Mutating a minibinder against a DUF2635 domain-containing protein

The target is a DUF2635 domain-containing protein from Enterobacterales, or possibly one domain of it.

Target sequence: MFVKPKDGLSVRDPVKGSPLPAEGAEVPNTIFWRRRLSDGDVSITEKPVTPLVATVKSTTEKNEGGTE

Its site combines a helical part (I31, F32, R34, R35, R36, S38 and D39) with the loop residues D13 to G17 and T30. The binder is a 94-residue minibinder.

Starting design: SNGMSISKPELERFLRKMEAYLEKEKDRFVKDPKYFRDAKQNPEEYLVEIGADTGFEPGIVKKFSKEQKKFLIKQMNKIFKRFAKELPDVLGNQ

Predicted structure:
Amino acid sequence: MFVKPKDGLSVRDPVKGSPLPAEGAEVPNTIFWRRRLSDGDVSITEKPVTPLVATVKSTTEKNEGGTE
Amino acid sequence: SNGMSISKPELERFLRKMEAYLEKEKDRFVKDPKYFRDAKQNPEEYLVEIGADTGFEPGIVKKFSKEQKKFLIKQMNKIFKRFAKELPDVLGNQ
Repeated sequence: MFVKPKDGLSVRDPVKGSPLPAEGAEVPNTIFWRRRLSDGDVSITEKPVTPLVATVKSTTEKNEGGTE
Repeated sequence: SNGMSISKPELERFLRKMEAYLEKEKDRFVKDPKYFRDAKQNPEEYLVEIGADTGFEPGIVKKFSKEQKKFLIKQMNKIFKRFAKELPDVLGNQ
């Protein structure tokens, strides 16, 4: 599952010891990560698409940037 | 690491922390029976959670020998069985 930390929160991987990147990372679906998800310390998110700059160019891009 | 398994004093420290942690988690198990079932079904995964929440270094569970993990899981299961006996309506069927 792909998760990102709550803004301003540092969440460390309990096996690797490295902090979870602010944009998120793929993590195993384990009790540790499910608990952080349940507590609101991390959230399910989409993997960042490499921003081909093009996604910001349309005349109404700001509506698309709203990513439901 | 220095190529050695976790020392007996450090294993005993982990055991004591686990026991205290599980007593505090009893309320969460009651409120979320799926979480209790999850911990019982995935005991090695749950050791990782315990280590992280009780202040052990990242990856501590990988440093336990197979026999040390079996010992800790056996102790965890004894505690879970005790909880199921204390609260049979809520935890007895999980």

All structures and outcomes here come from computation, and none has been measured. Each candidate is made from, and compared with, the best design so far, called the parent.

What happens with E45->F, in the binder's third helix?

Prediction: Computed binding goes down sharply. Binder E45 rests against target T30, hydrogen-bonds to the I31 backbone and forms a salt bridge with R34. Phenylalanine cannot supply those polar interactions, which may be why the candidate has no reliable bound pose.

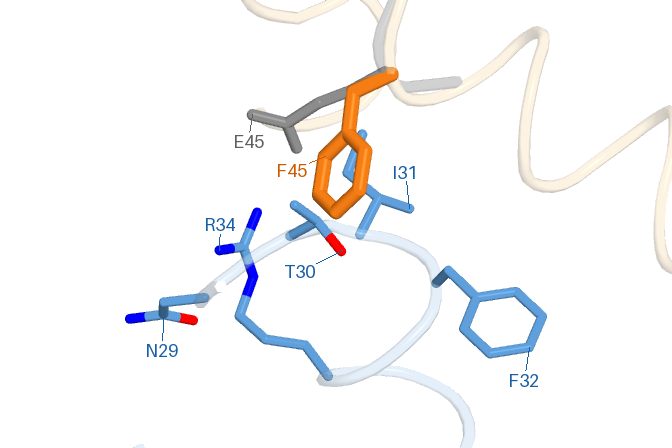
E45->F overlaid on the parent's pose, with the old side chain gray, the new one orange and target residues, including T30, I31 and R34, blue. Only one of the repeated predictions is pictured each time, with dashes for its possible hydrogen bonds; some don't hold up in repeat predictions, and the text doesn't count them.

How does R28->D in the first helix fare together with A52->T and D53->Y in the third?

Prediction: This is expected to be a far weaker binder. In the parent, R28 pairs with target D39, A52 lies against F32, and D53 pairs with R35 and R36. The mutations remove complementary charges and add bulk, but the new placement is uncertain and no single one can be blamed.

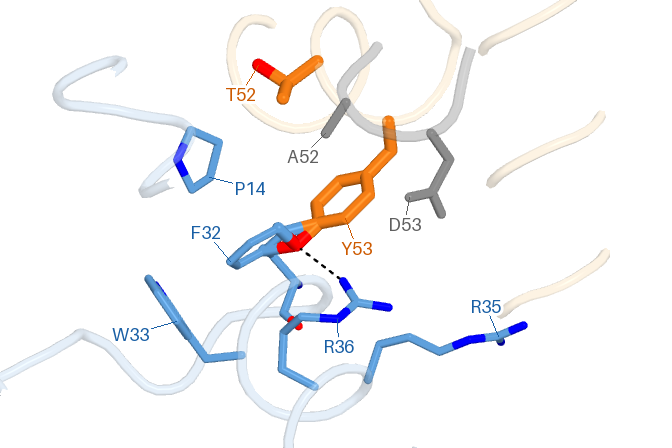
D53->Y and A52->T with target F32, R35 and R36.

What does Y21->W do in the first helix?

Prediction: It is predicted to be strongly deleterious. Binder Y21 hydrogen-bonds to target R35, whereas tryptophan yields no dependable complex. Its larger ring system may be hard to fit beside that arginine.

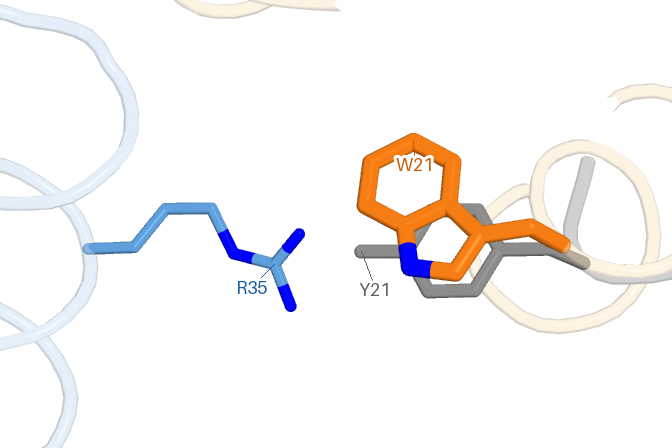
Y21->W beside target R35.

How about E45->M?

Prediction: Computed binding falls steeply, and the binder cannot be placed with confidence. Methionine is flexible and closer to glutamate in shape than phenylalanine is, so the likelier problem is losing the carboxylate that meets target R34 and the I31 backbone.

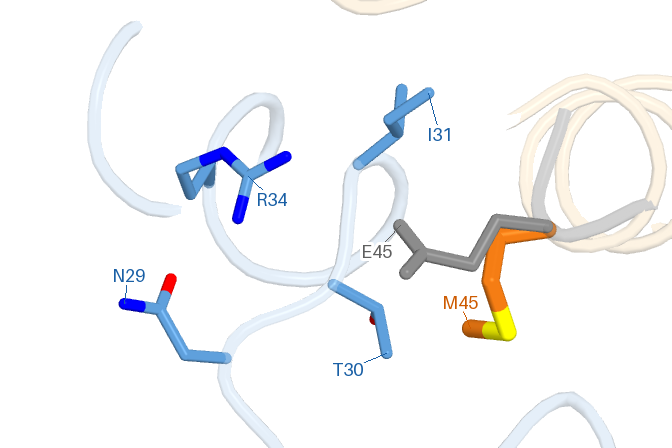
E45->M overlaid on the parent's pose, near target T30, I31 and R34.

What follows from Y35->E and D38->L in the second helix, plus K62->W in a loop?

Prediction: A much weaker binder is expected. The parent's Y35 and D38 both touch target I31, with Y35 hydrogen-bonding to R35 and D38 pairing with R34, while K62 leans on V15. Losing the second helix's contacts is a plausible cause, though the pose is unresolved and the effects cannot be separated.

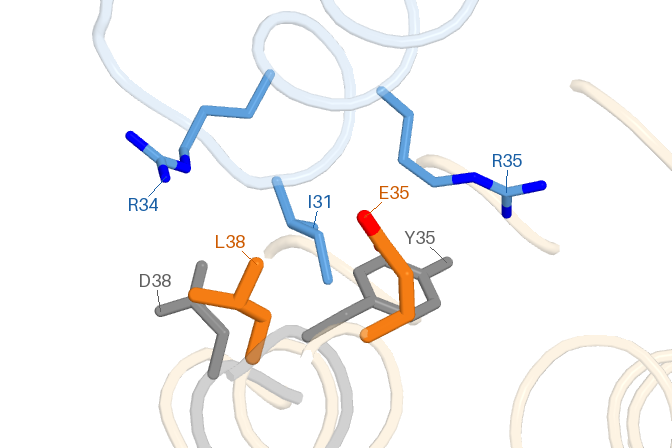
Y35->E and D38->L with target I31, R34 and R35.

What is the effect of R28->K?

Prediction: The mutation is predicted to be highly deleterious. Binder R28 lies along target R35, despite their like charges, and forms a salt bridge with D39. Lysine keeps the charge but gives no trustworthy pose, suggesting that arginine's reach or flat guanidinium group matters.

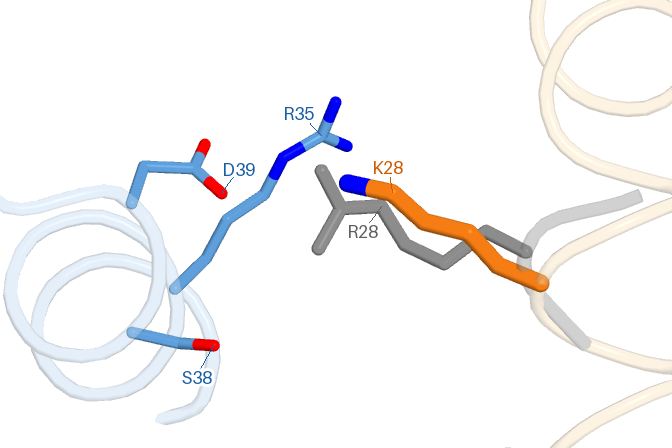
R28->K overlaid on the parent's pose, near target R35, S38 and D39.

What comes of E49->V, in the third helix?

Prediction: Computed binding goes up, and this candidate becomes the parent. Binder E49 lay against target F32 and R35 and formed salt bridges with R35 and R36; valine instead nestles against I31 and F32. A compact nonpolar group seems to suit this hydrophobic patch enough to outweigh losing those bridges, along with the one from binder E45 to target R34.

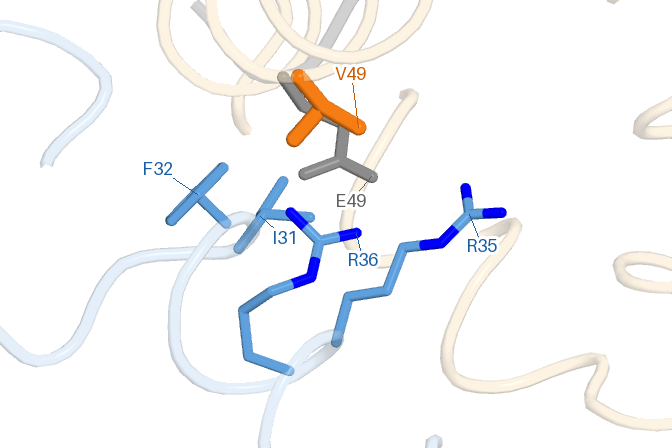
E49->V with target I31, F32, R35 and R36.

How does the design respond to the loop mutation P58->W?

Prediction: Computed binding drops a long way. Binder P58 touches only target G17, while tryptophan spreads across P14 to G17 and hydrogen-bonds to the P14 backbone. However, binder G59 loses its backbone hydrogen bond to P14, and K62 leaves target V15. The big ring apparently gains its contacts by displacing more useful ones.

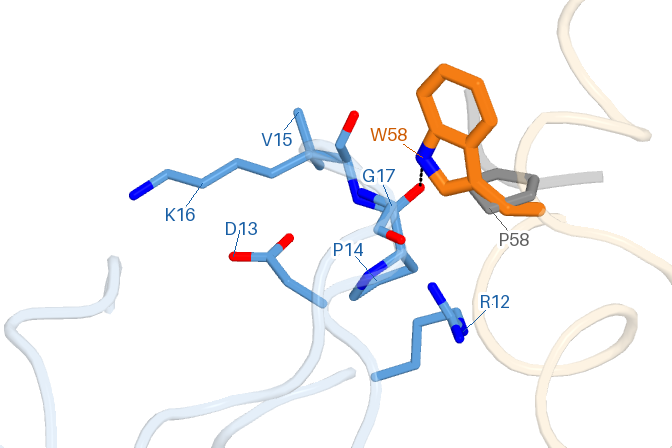
P58->W beside target residues R12 to G17.

What if E45->D, V48->M and P58->I are made together?

Prediction: The set is predicted to be strongly deleterious. The shorter D45 only grazes target T30 and gives up I31, including the backbone hydrogen bond. M48, in the third helix, retains valine's contact with target P14, and I58 shifts from G17 to R12 and P14. Elsewhere, binder G59 loses its bond to P14, Y35 stops resting on R35, and D53 nears the like-charged D39. Any of these could contribute.

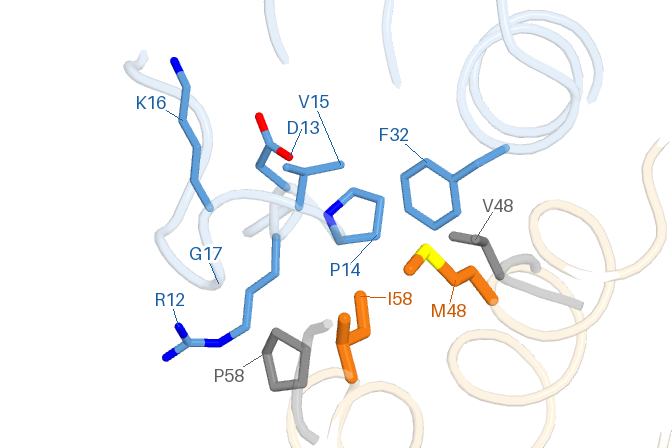
P58->I and V48->M with target R12 to G17 and F32.

Does D38->Y change anything?

Prediction: It is expected to give a far weaker binder. Binder D38 sits against target I31 and pairs with R34. With tyrosine, no convincing arrangement emerges, perhaps because a bulky neutral ring cannot stand in for a small acid there.

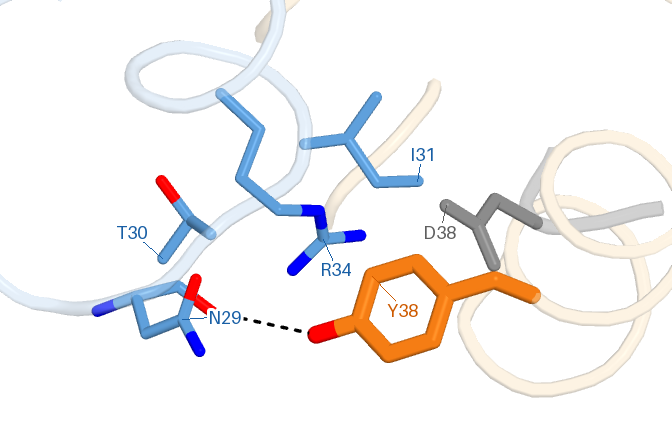
D38->Y near target T30, I31 and R34.

What about E45->L, Y46->K and D53->W, all in the third helix?

Prediction: Computed binding goes down heavily. The parent's E45 and Y46 both contact target I31, and D53 pairs with R35 and R36. Removing acids and adding a lysine probably suits this arginine-rich surface poorly, although the model is too uncertain to show new contacts.

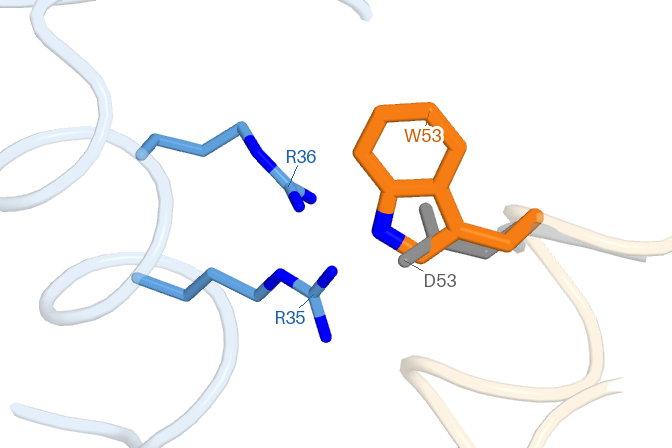
D53->W overlaid on the parent's pose, near target R35 and R36.

Where does P58->V lead?

Prediction: A weaker binder is expected, though the loss is smaller than with tryptophan. Valine keeps the contact with target G17 and adds V15, but binder G59 again loses its bond to P14, and K62 its contact with V15. Proline's rigid ring may hold the loop in the shape those contacts need.

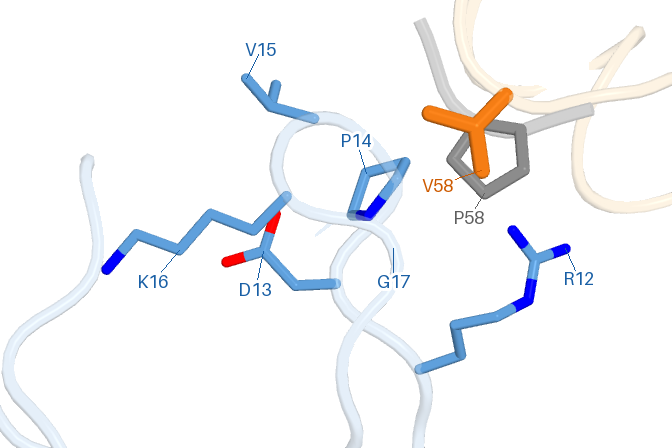
P58->V beside target residues R12 to G17.

How does E25->Y, in the first helix, turn out?

Prediction: It is predicted to be severely deleterious. Binder E25 forms a salt bridge with target R35 that neutral tyrosine cannot make. The candidate finds no clear binding position, consistent with a need for negative charge here.

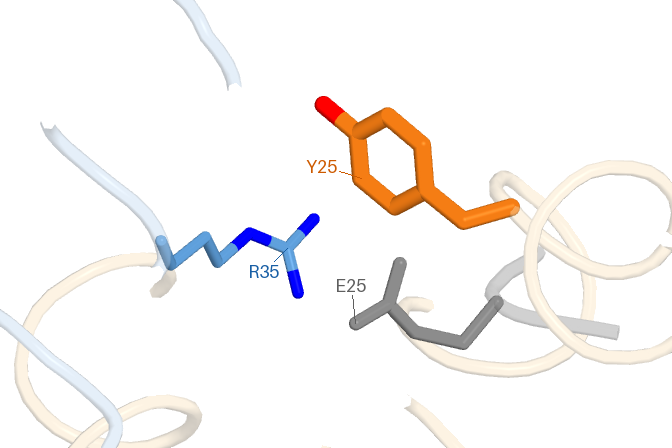
E25->Y beside target R35.

What does the loop mutation K62->Q bring?

Prediction: It is predicted to be beneficial and is carried forward alongside V49. Glutamine rests on target V15 just as lysine did, so the contacts do not explain the gain. Shedding a positive charge may help against a site rich in basic residues.

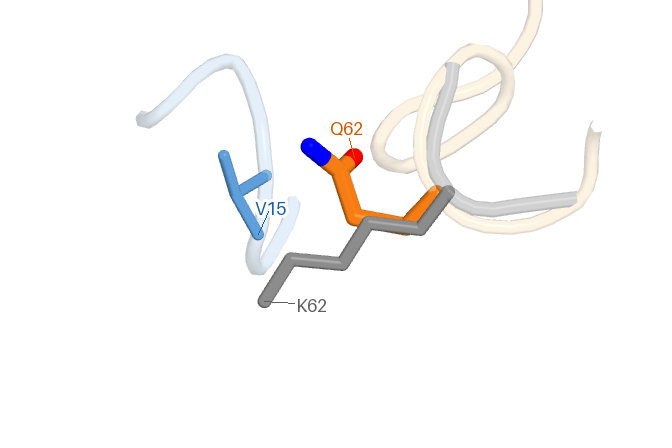
K62->Q beside target V15.

What results from combining R28->K, D38->N and Q62->W?

Prediction: Computed binding falls sharply, with no reliable pose. The set alters the arginine that meets target R35 and D39, neutralizes the partner of R34, and enlarges the side chain on V15. R28->K was already costly alone in an earlier parent, so this says little about the other mutations.

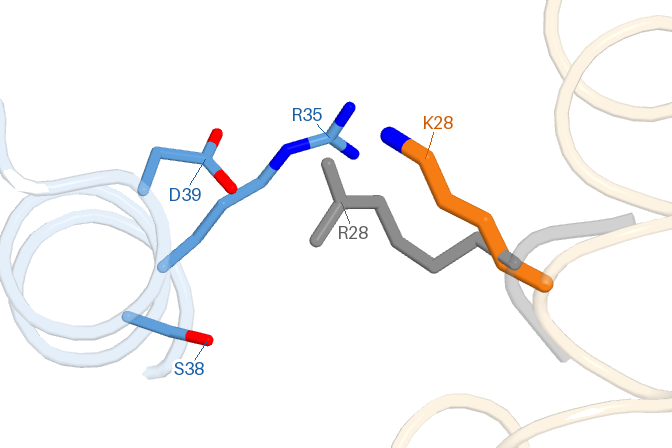
R28->K overlaid on the parent's pose, with target R35, S38 and D39.

How do Y21->F in the first helix, A39->S in the second and F64->M in a loop fare together?

Prediction: This is expected to be a stronger binder, and all three pass into the new parent. F21 gives up tyrosine's hydrogen bond and only brushes target R35. Binder position 39 skims target I31 before and after, and position 64 has no persistent target contact either way. Meanwhile, binder V49 gains contact with R35 and D38 loses contact with I31. No mutation can be credited alone, but the Y21 hydrogen bond appears dispensable here, which fits size being tryptophan's problem.

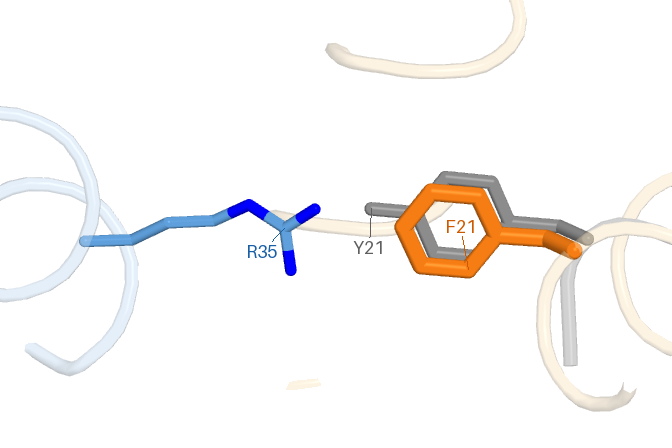
Y21->F beside target R35.

What happens with V48->A, in the third helix?

Prediction: Computed binding goes down greatly, so the parent stays. Binder V48 presses on target P14, whereas alanine scarcely reaches P14 or F32. Binder G59 loses a backbone hydrogen bond with V15, and D53 approaches the like-charged D39, although R28 gains a hydrogen bond to S38. Valine's bulk probably helps seat the binder against the target loop.

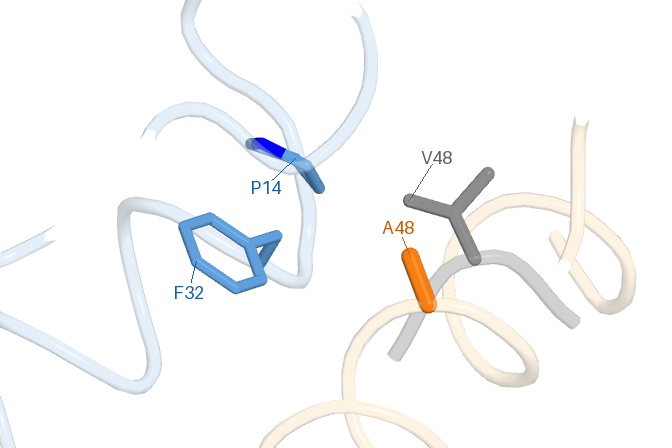
V48->A with target P14 and F32.

The best design overall carries Y21->F, A39->S, E49->V, K62->Q and F64->M. It is predicted to be a far stronger binder than the start, and its interface is modelled with confidence.

Final design: SNGMSISKPELERFLRKMEAFLEKEKDRFVKDPKYFRDSKQNPEEYLVVIGADTGFEPGIVQKMSKEQKKFLIKQMNKIFKRFAKELPDVLGNQ

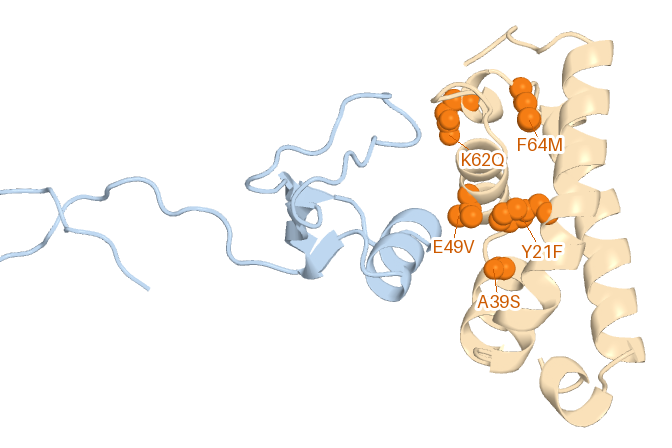
The final complex, with the target pale blue, the binder pale orange and side chains that differ from the start as orange spheres.

What does this target want from a binder?

The predictions favor a nonpolar center bordered by complementary charges. Binder V49 and A52 offer compact side chains to target F32, while V49, Y35 and Y46 cover I31. Around them, the acids E25, D38 and D53 meet the target's arginines, Y35 hydrogen-bonds to R35, and an arginine at position 28 reaches target D39. Position 45 does best as glutamate, apparently long and polar enough to bond to the I31 backbone.

Along the target loop, the predictions favor valine at binder position 48, proline at 58 and glutamine at 62, with the G59 backbone hydrogen-bonded to target P14 and V15. They disfavor replacing the acids at 25, 38 or 45 with aromatic rings, placing tryptophan at 21, using lysine at 28, shrinking V48, or adding contacts at 58 at the cost of the backbone pairing between the loops.